# Substitutions in a minibinder against a PASTA domain-containing protein

Target, a PASTA domain-containing protein from Mycolicibacterium diernhoferi (possibly a single domain of it): MSVALAPAANAAPSVWVMPDLQGMNLAKAQELYSSTVGESGPWLEYISNAGPYAGSVRSLSVWQVCKQSPSPGRKINAKSWTAVAVNRPGQC

Starting design, a minibinder of 86 residues: MEKLLEKFEKTFNKYVKTRSKKEEDEIESILQEFSEKYYDKKDKNAELSDKFRNLAGYALAFSYDPSFKKKVEKALKELKEVVKKQ

In silico complex, binder last:
Amino acid sequence: MSVALAPAANAAPSVWVMPDLQGMNLAKAQELYSSTVGESGPWLEYISNAGPYAGSVRSLSVWQVCKQSPSPGRKINAKSWTAVAVNRPGQC
Amino acid sequence: MEKLLEKFEKTFNKYVKTRSKKEEDEIESILQEFSEKYYDKKDKNAELSDKFRNLAGYALAFSYDPSFKKKVEKALKELKEVVKKQ
Repeated sequence: MSVALAPAANAAPSVWVMPDLQGMNLAKAQELYSSTVGESGPWLEYISNAGPYAGSVRSLSVWQVCKQSPSPGRKINAKSWTAVAVNRPGQC
Repeated sequence: MEKLLEKFEKTFNKYVKTRSKKEEDEIESILQEFSEKYYDKKDKNAELSDKFRNLAGYALAFSYDPSFKKKVEKALKELKEVVKKQ
């Protein structure tokens, strides 16, 4: 029967707390973000030193998070715009 | 939508001068409200969503790099134009 409809039905929150990503290596920041919101959360946008459409951020491990939106501790949901501004280490 | 953009503009103009956390937090709140009400991430090619992403991204960049001021202003103008078409 459809009891399988509830294996993790109560485990998938629709509201999360924005983690503190500031100063982190971007690869680690993405891992922490993904572990916080899972597959159902909003995608984390990357804003490079050239702006929001400066091409792809291909290698995450070479970037450092300079600033995030929203601030750590803020509540977010699937419609939230979540992003990090990134630069090379030491260039914030 | 238009009221939120007017509020953004007033707050951003103040933030340019003050650089204070109060204005920064208010800008964050305005952008989050706009996003929650109107931004559809899965419709990345929608003109509204694209212009919102530009504004929000440049505002975030401006928060640590003042050289983005004019880019924020341009993005705001463009989003306002899209909103008028709605």

The site lay across target strands bearing E45, I47, C66 to S69, R74 and A83 to N87, with neighbouring loops supplying N49 to P52, P70, S71 and K79 to W81. The binder's helix 2 ran past target K67, P70, R74 and W81, while its helix 3 covered the strands and reached the loop around P52.

All structures and binding effects described here were computed, and none was measured at the bench. Each variant was made from, and compared with, the best design at that point, called the baseline.

## 1. N54L and G57F

In the presence of N54L and G57F, predicted binding appeared diminished. In helix 3, N54 had grazed target P52 and Y53, and leucine found no lasting partner. G57 had only skimmed the surface, whereas phenylalanine pressed against target E45, I47, P52 and W81. Binder Y64 meanwhile left target C66. A ring in place of glycine may have disturbed the seating of the helix, though the two substitutions were not separated. Neither was kept.

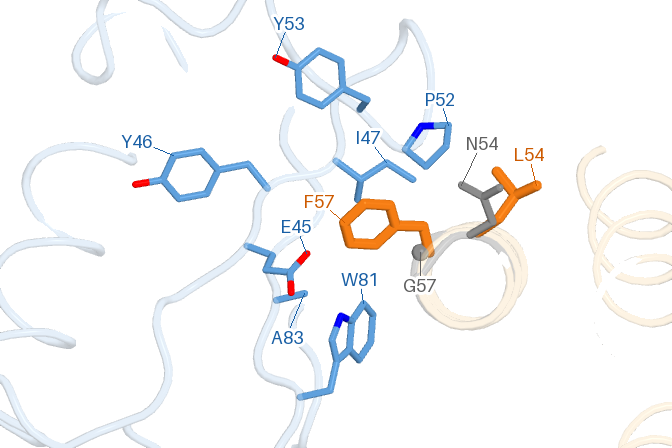
G57F and N54L near target E45, I47, P52, Y53 and W81, with old side chains in gray, new ones in orange and target residues in blue. The close-ups each come from a single predicted structure, whose polar contacts are dashed; a bond that most other predictions lack is treated as absent in the text.

## 2. A56Y and L60I

Where A56Y and L60I were made, modelled affinity fell sharply. L60, in helix 3, had nestled among target K67 to S69, W81 and A83 to A85. Isoleucine, which branches closer to the backbone, reached target I47 but retained only K67 and S69 of that patch. Y56 preserved alanine's contact with target W81 and added hydrogen bonds to S69 and the W81 backbone. Those bonds apparently could not offset a poorer overall fit, and the pair was dropped.

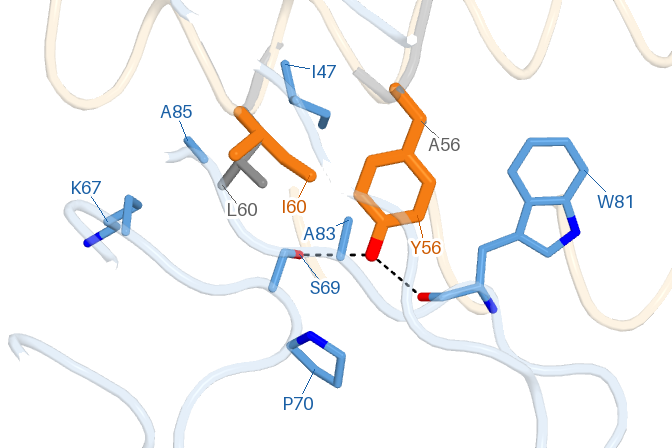
L60I and A56Y beside target I47, K67, S69, W81 and A85.

## 3. Q32F and L60R

Carrying Q32F and L60R, the binder was predicted to bind far less well than the baseline. In helix 2, F32 lay against target P70 and R74 but could not make glutamine's hydrogen bond to the W81 backbone. R60 bonded to the backbone of target Q68, yet gave up W81 and A83 to A85 and brought a positive charge near K67. Binder E28 also lost its salt bridge to target R74. Either substitution could have been costly, and both were discarded.

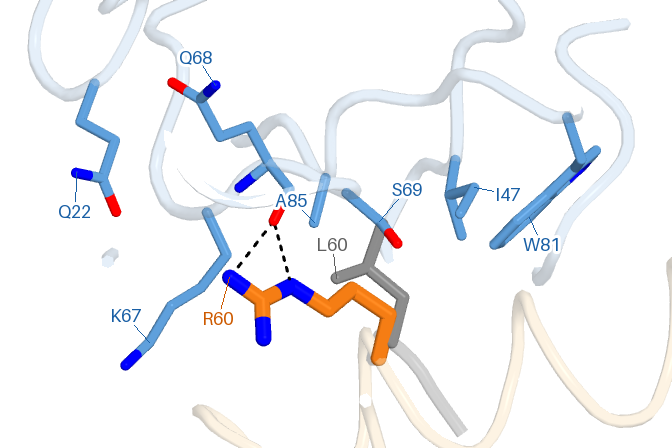
L60R among target I47, K67, Q68, S69 and W81.

## 4. L60Q and S63D

The computed verdict on L60Q and S63D was reduced binding. Glutamine traded leucine's broad footprint for target I47 alone, suggesting that a polar amide suited this patch poorly. Further along helix 3, D63 merely brushed target K67, as serine had, and formed no salt bridge despite the opposite charges. The baseline stood.

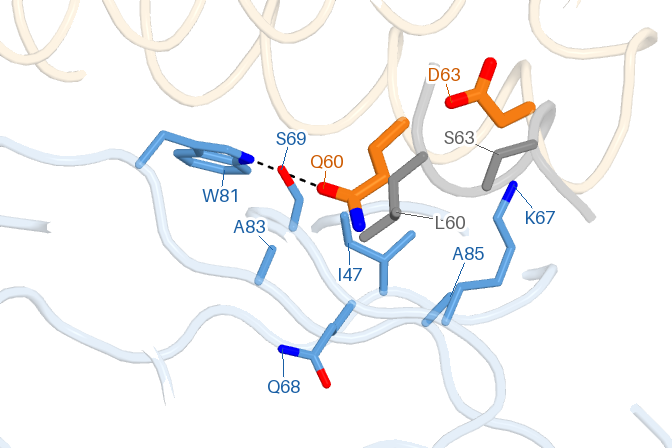
L60Q and S63D with target I47, K67, W81 and A85.

## 5. A56L and L60N

With A56L and L60N present, modelled binding appeared greatly diminished. The short, polar N60 held on to target K67 only, probably leaving the nonpolar surface around A83 and A85 poorly covered. L56 met target W81 just as alanine had, gaining no new partner for its bulk. Binder R53 picked up contacts with target P52 and W81, but these did not rescue the variant, which was set aside.

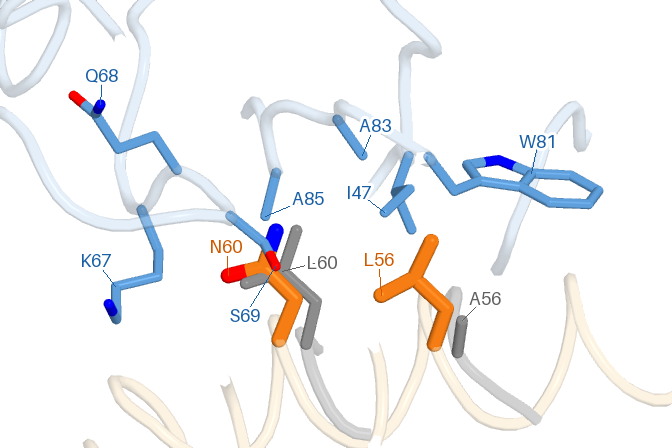
L60N and A56L facing target K67, W81, A83 and A85.

## 6. L60Q

Where L60Q was made alone, predicted affinity dropped. Glutamine touched target I47 and A83 and released the rest of leucine's patch. The effect spread to helix 2, where binder E28 lost its hydrogen bond to the side chain of target S71, and binder Q32 came away from target P70. L60Q was thus enough to cause a decline without S63D, and leucine may have helped to position both helices. L60 stayed.

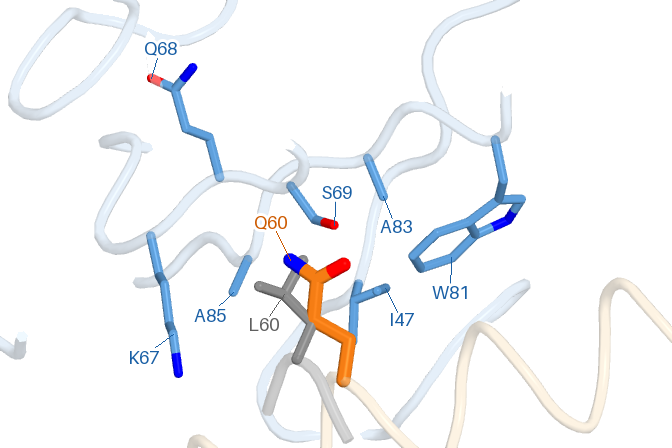
L60Q amid target I47, K67, S69, W81 and A83.

## 7. Q32E and L60A

Bearing Q32E and L60A, the binder was severely impaired in computed binding relative to the baseline. Alanine was too short to do more than graze target A85, so nonpolar character without reach seemed insufficient. E32 formed a salt bridge with target R74, but binder E28 lost its own, and the former contacts of position 32 with target P70 and the W81 backbone disappeared. Neither substitution went forward.

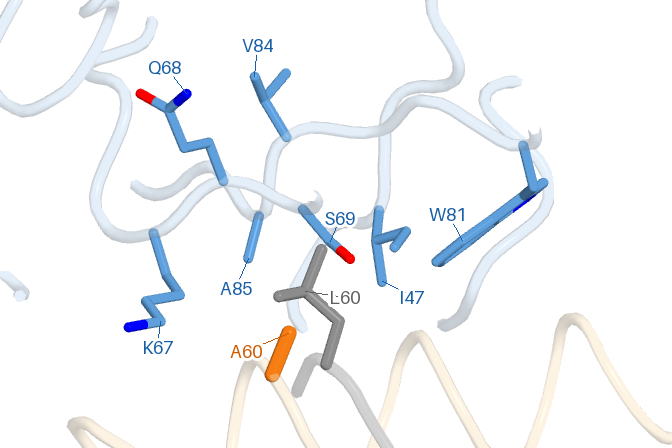
L60A opposite target K67, S69, W81, V84 and A85.

## 8. E28V

For E28V, the prediction was reduced binding. From helix 2, glutamate had paired with target R74 and hydrogen-bonded to both the side chain and backbone of S71. Valine could do none of this and rested only on target P70, from which binder Q32 withdrew. The missing polar network was the likely cause, and E28 was retained.

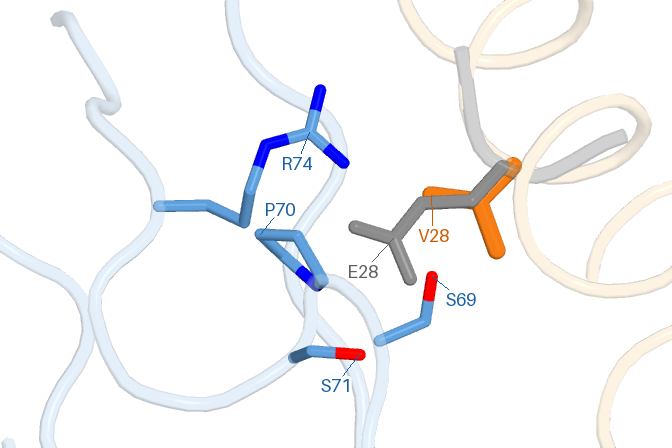
E28V next to target S69, P70, S71 and R74.

## 9. A56T and F68Y

In the presence of A56T and F68Y, predicted binding appeared much weaker. T56 still touched target W81. In the binder loop after helix 3, Y68 exchanged side-chain packing against target N49 for a hydrogen bond to its backbone, while binder L60 lost target Q68. These modest shifts did not explain so large a decline. The baseline was unchanged.

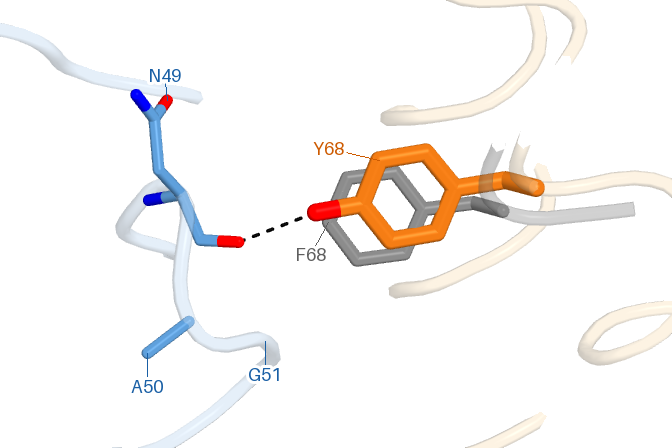
F68Y alongside target N49, A50 and G51.

## 10. S29N and D40G

Where S29N and D40G were made, modelled affinity climbed. In helix 2, S29 had scarcely reached target R74, and the longer asparagine hydrogen-bonded to it. Binder E28 also settled against that arginine. D40 had lacked a stable partner, and glycine came only faintly into contact with target K79. Closer engagement of R74 was a plausible explanation, although neither substitution was tested alone. Both entered the baseline.

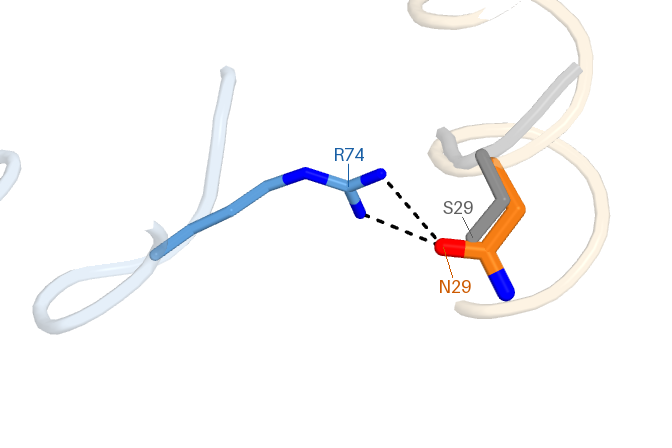
S29N and target R74.

## 11. E24Q and N29D

Carrying E24Q and N29D, the binder was about level with the new baseline in predicted binding. Neutralising position 24 in helix 2 removed its salt bridge to target K67, while D29 turned the hydrogen bond to target R74 into a salt bridge. The loss and gain may have cancelled, or both may have mattered little. The baseline kept E24 and N29.

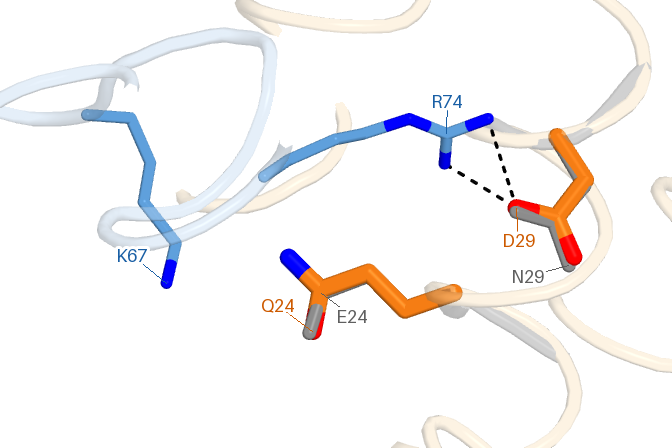
N29D and E24Q with target R74 and K67.

## 12. E28N and G57Y

The modelled verdict on E28N and G57Y was greatly reduced binding. Shorter and uncharged, N28 lost the bonds to target S71 and R74. Y57 lay against target E45, I47 and P52 and hydrogen-bonded to E45, but binder R53 no longer nestled against target E45 and Y53, nor binder S35 against target W81. Lost polar bonds and crowding at position 57 may both have contributed. The pair was rejected.

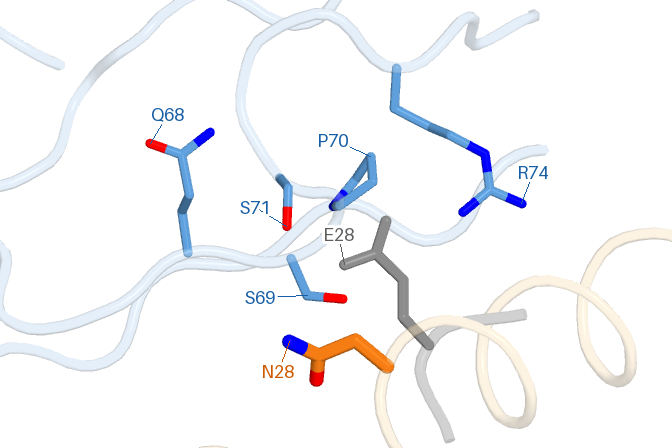
E28N near target Q68, S69, S71 and R74.

## 13. E24K and F52L

With E24K and F52L in place, computed binding appeared diminished. The charge reversal broke the salt bridge to target K67, leaving K24 only a glancing contact with target S71. In helix 3, F52 had leaned on target W81, which the smaller leucine failed to engage. Either loss could have accounted for the result, and neither substitution was adopted.

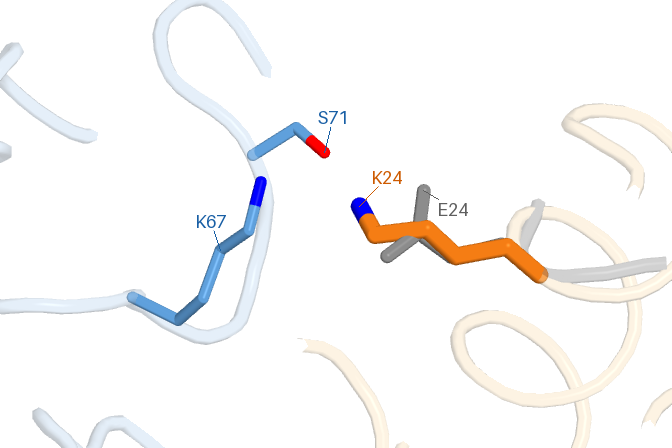
E24K with target K67 and S71.

## 14. E28L and Y58W

Where E28L and Y58W were introduced, predicted affinity rose. In helix 3, the larger ring of W58 extended tyrosine's coverage of target G51 and P52 to A50. L28 abandoned the bonds to target S71 and R74 and settled on S69 and W81, with binder L31 and Q32 also meeting that tryptophan. Binder N29 lost its hydrogen bond to target R74. Added packing seemed to outweigh the polar losses, though this variant alone could not apportion credit. Both substitutions joined the baseline.

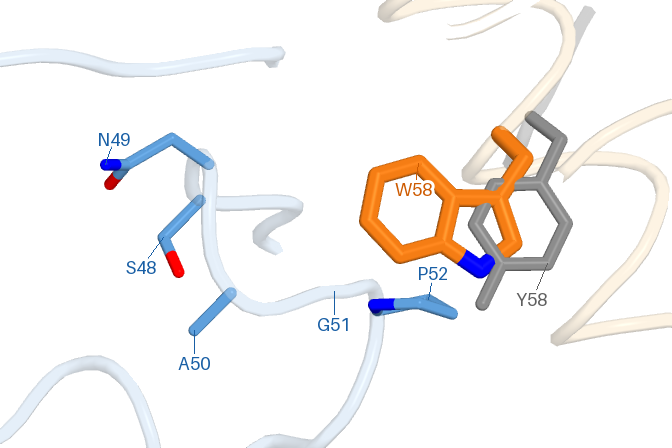
Y58W beside target N49, A50, G51 and P52.

## 15. L28E

Carrying the reversion L28E, the binder improved on the baseline in modelled binding. Glutamate recovered its hydrogen bonds to target S71 and its salt bridge to R74. Binder N29 and Q32 re-engaged target R74 and binder Y39 bonded to target E45, while L28's contact with target W81 and those of binder L31 and Q32 were given up, apart from Q32's backbone hydrogen bond.

This design became the baseline. It differed from variant 10 only by Y58W, so the tryptophan evidently supplied the gain in variant 14 and masked a cost from E28L.

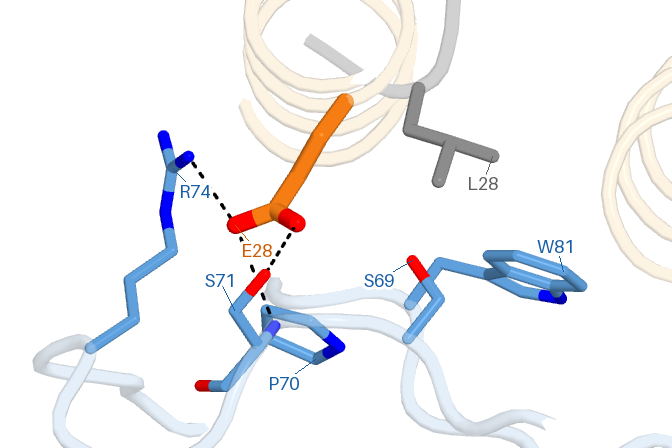
L28E among target S69, P70, S71, R74 and W81.

## 16. Q32Y and A56T

The predicted verdict on Q32Y and A56T was sharply reduced binding. Y32 hydrogen-bonded to the backbone of target K75 instead of W81. Binder E28 lost its packing against target P70 and R74, and binder S35 its bond to the target K79 backbone, suggesting that the ring unsettled helix 2. T56 kept its contact with target W81, but it had also featured in variant 9 and may have shared the blame. Both were dropped.

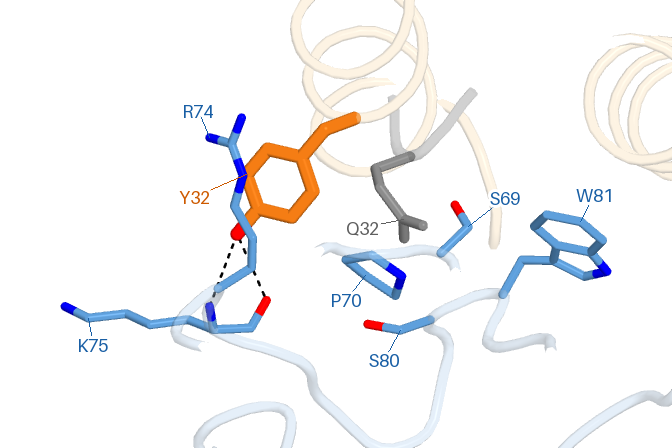
Q32Y near target P70, R74, K75 and W81.

## The final design

The best design was variant 15, which carried S29N, D40G and Y58W and was predicted to bind far better than the start, with a confidently modelled interface.

Final sequence: MEKLLEKFEKTFNKYVKTRSKKEEDEIENILQEFSEKYYGKKDKNAELSDKFRNLAGWALAFSYDPSFKKKVEKALKELKEVVKKQ

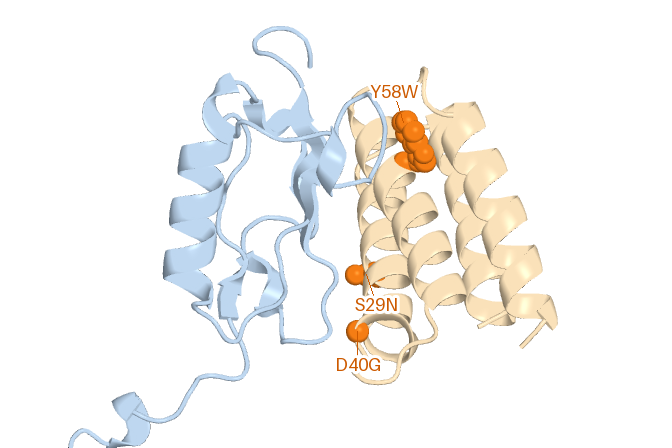
The whole final complex, with the target in pale blue, the binder in pale orange and the side chains changed by S29N, D40G and Y58W as orange spheres.

## What this target wants from a binder

On helix 3, the predictions favored leucine at 60 to cover target K67 to S69, W81 and A83 to A85. Every replacement fared worse, although only glutamine was tested alone. They also favored tryptophan over tyrosine at 58, spreading a broad ring over target A50 to P52.

On helix 2, they favored polar side chains, most clearly glutamate at 28 for target S71 and R74. With less direct support, they favored glutamine at 32 for the target W81 backbone, asparagine or aspartate at 29 for target R74 (alongside binder G40), and glutamate at 24 for target K67.

The predictions argued against aliphatic residues at 28 and polar ones at 60. From paired substitutions only, they also discouraged aromatic rings at 32 or 57, anything larger than alanine at 56, and lysine at 24 combined with loss of F52. Where binder A56 and G57 faced the target around W81, small side chains remained the favored choice, even when larger ones made additional contacts.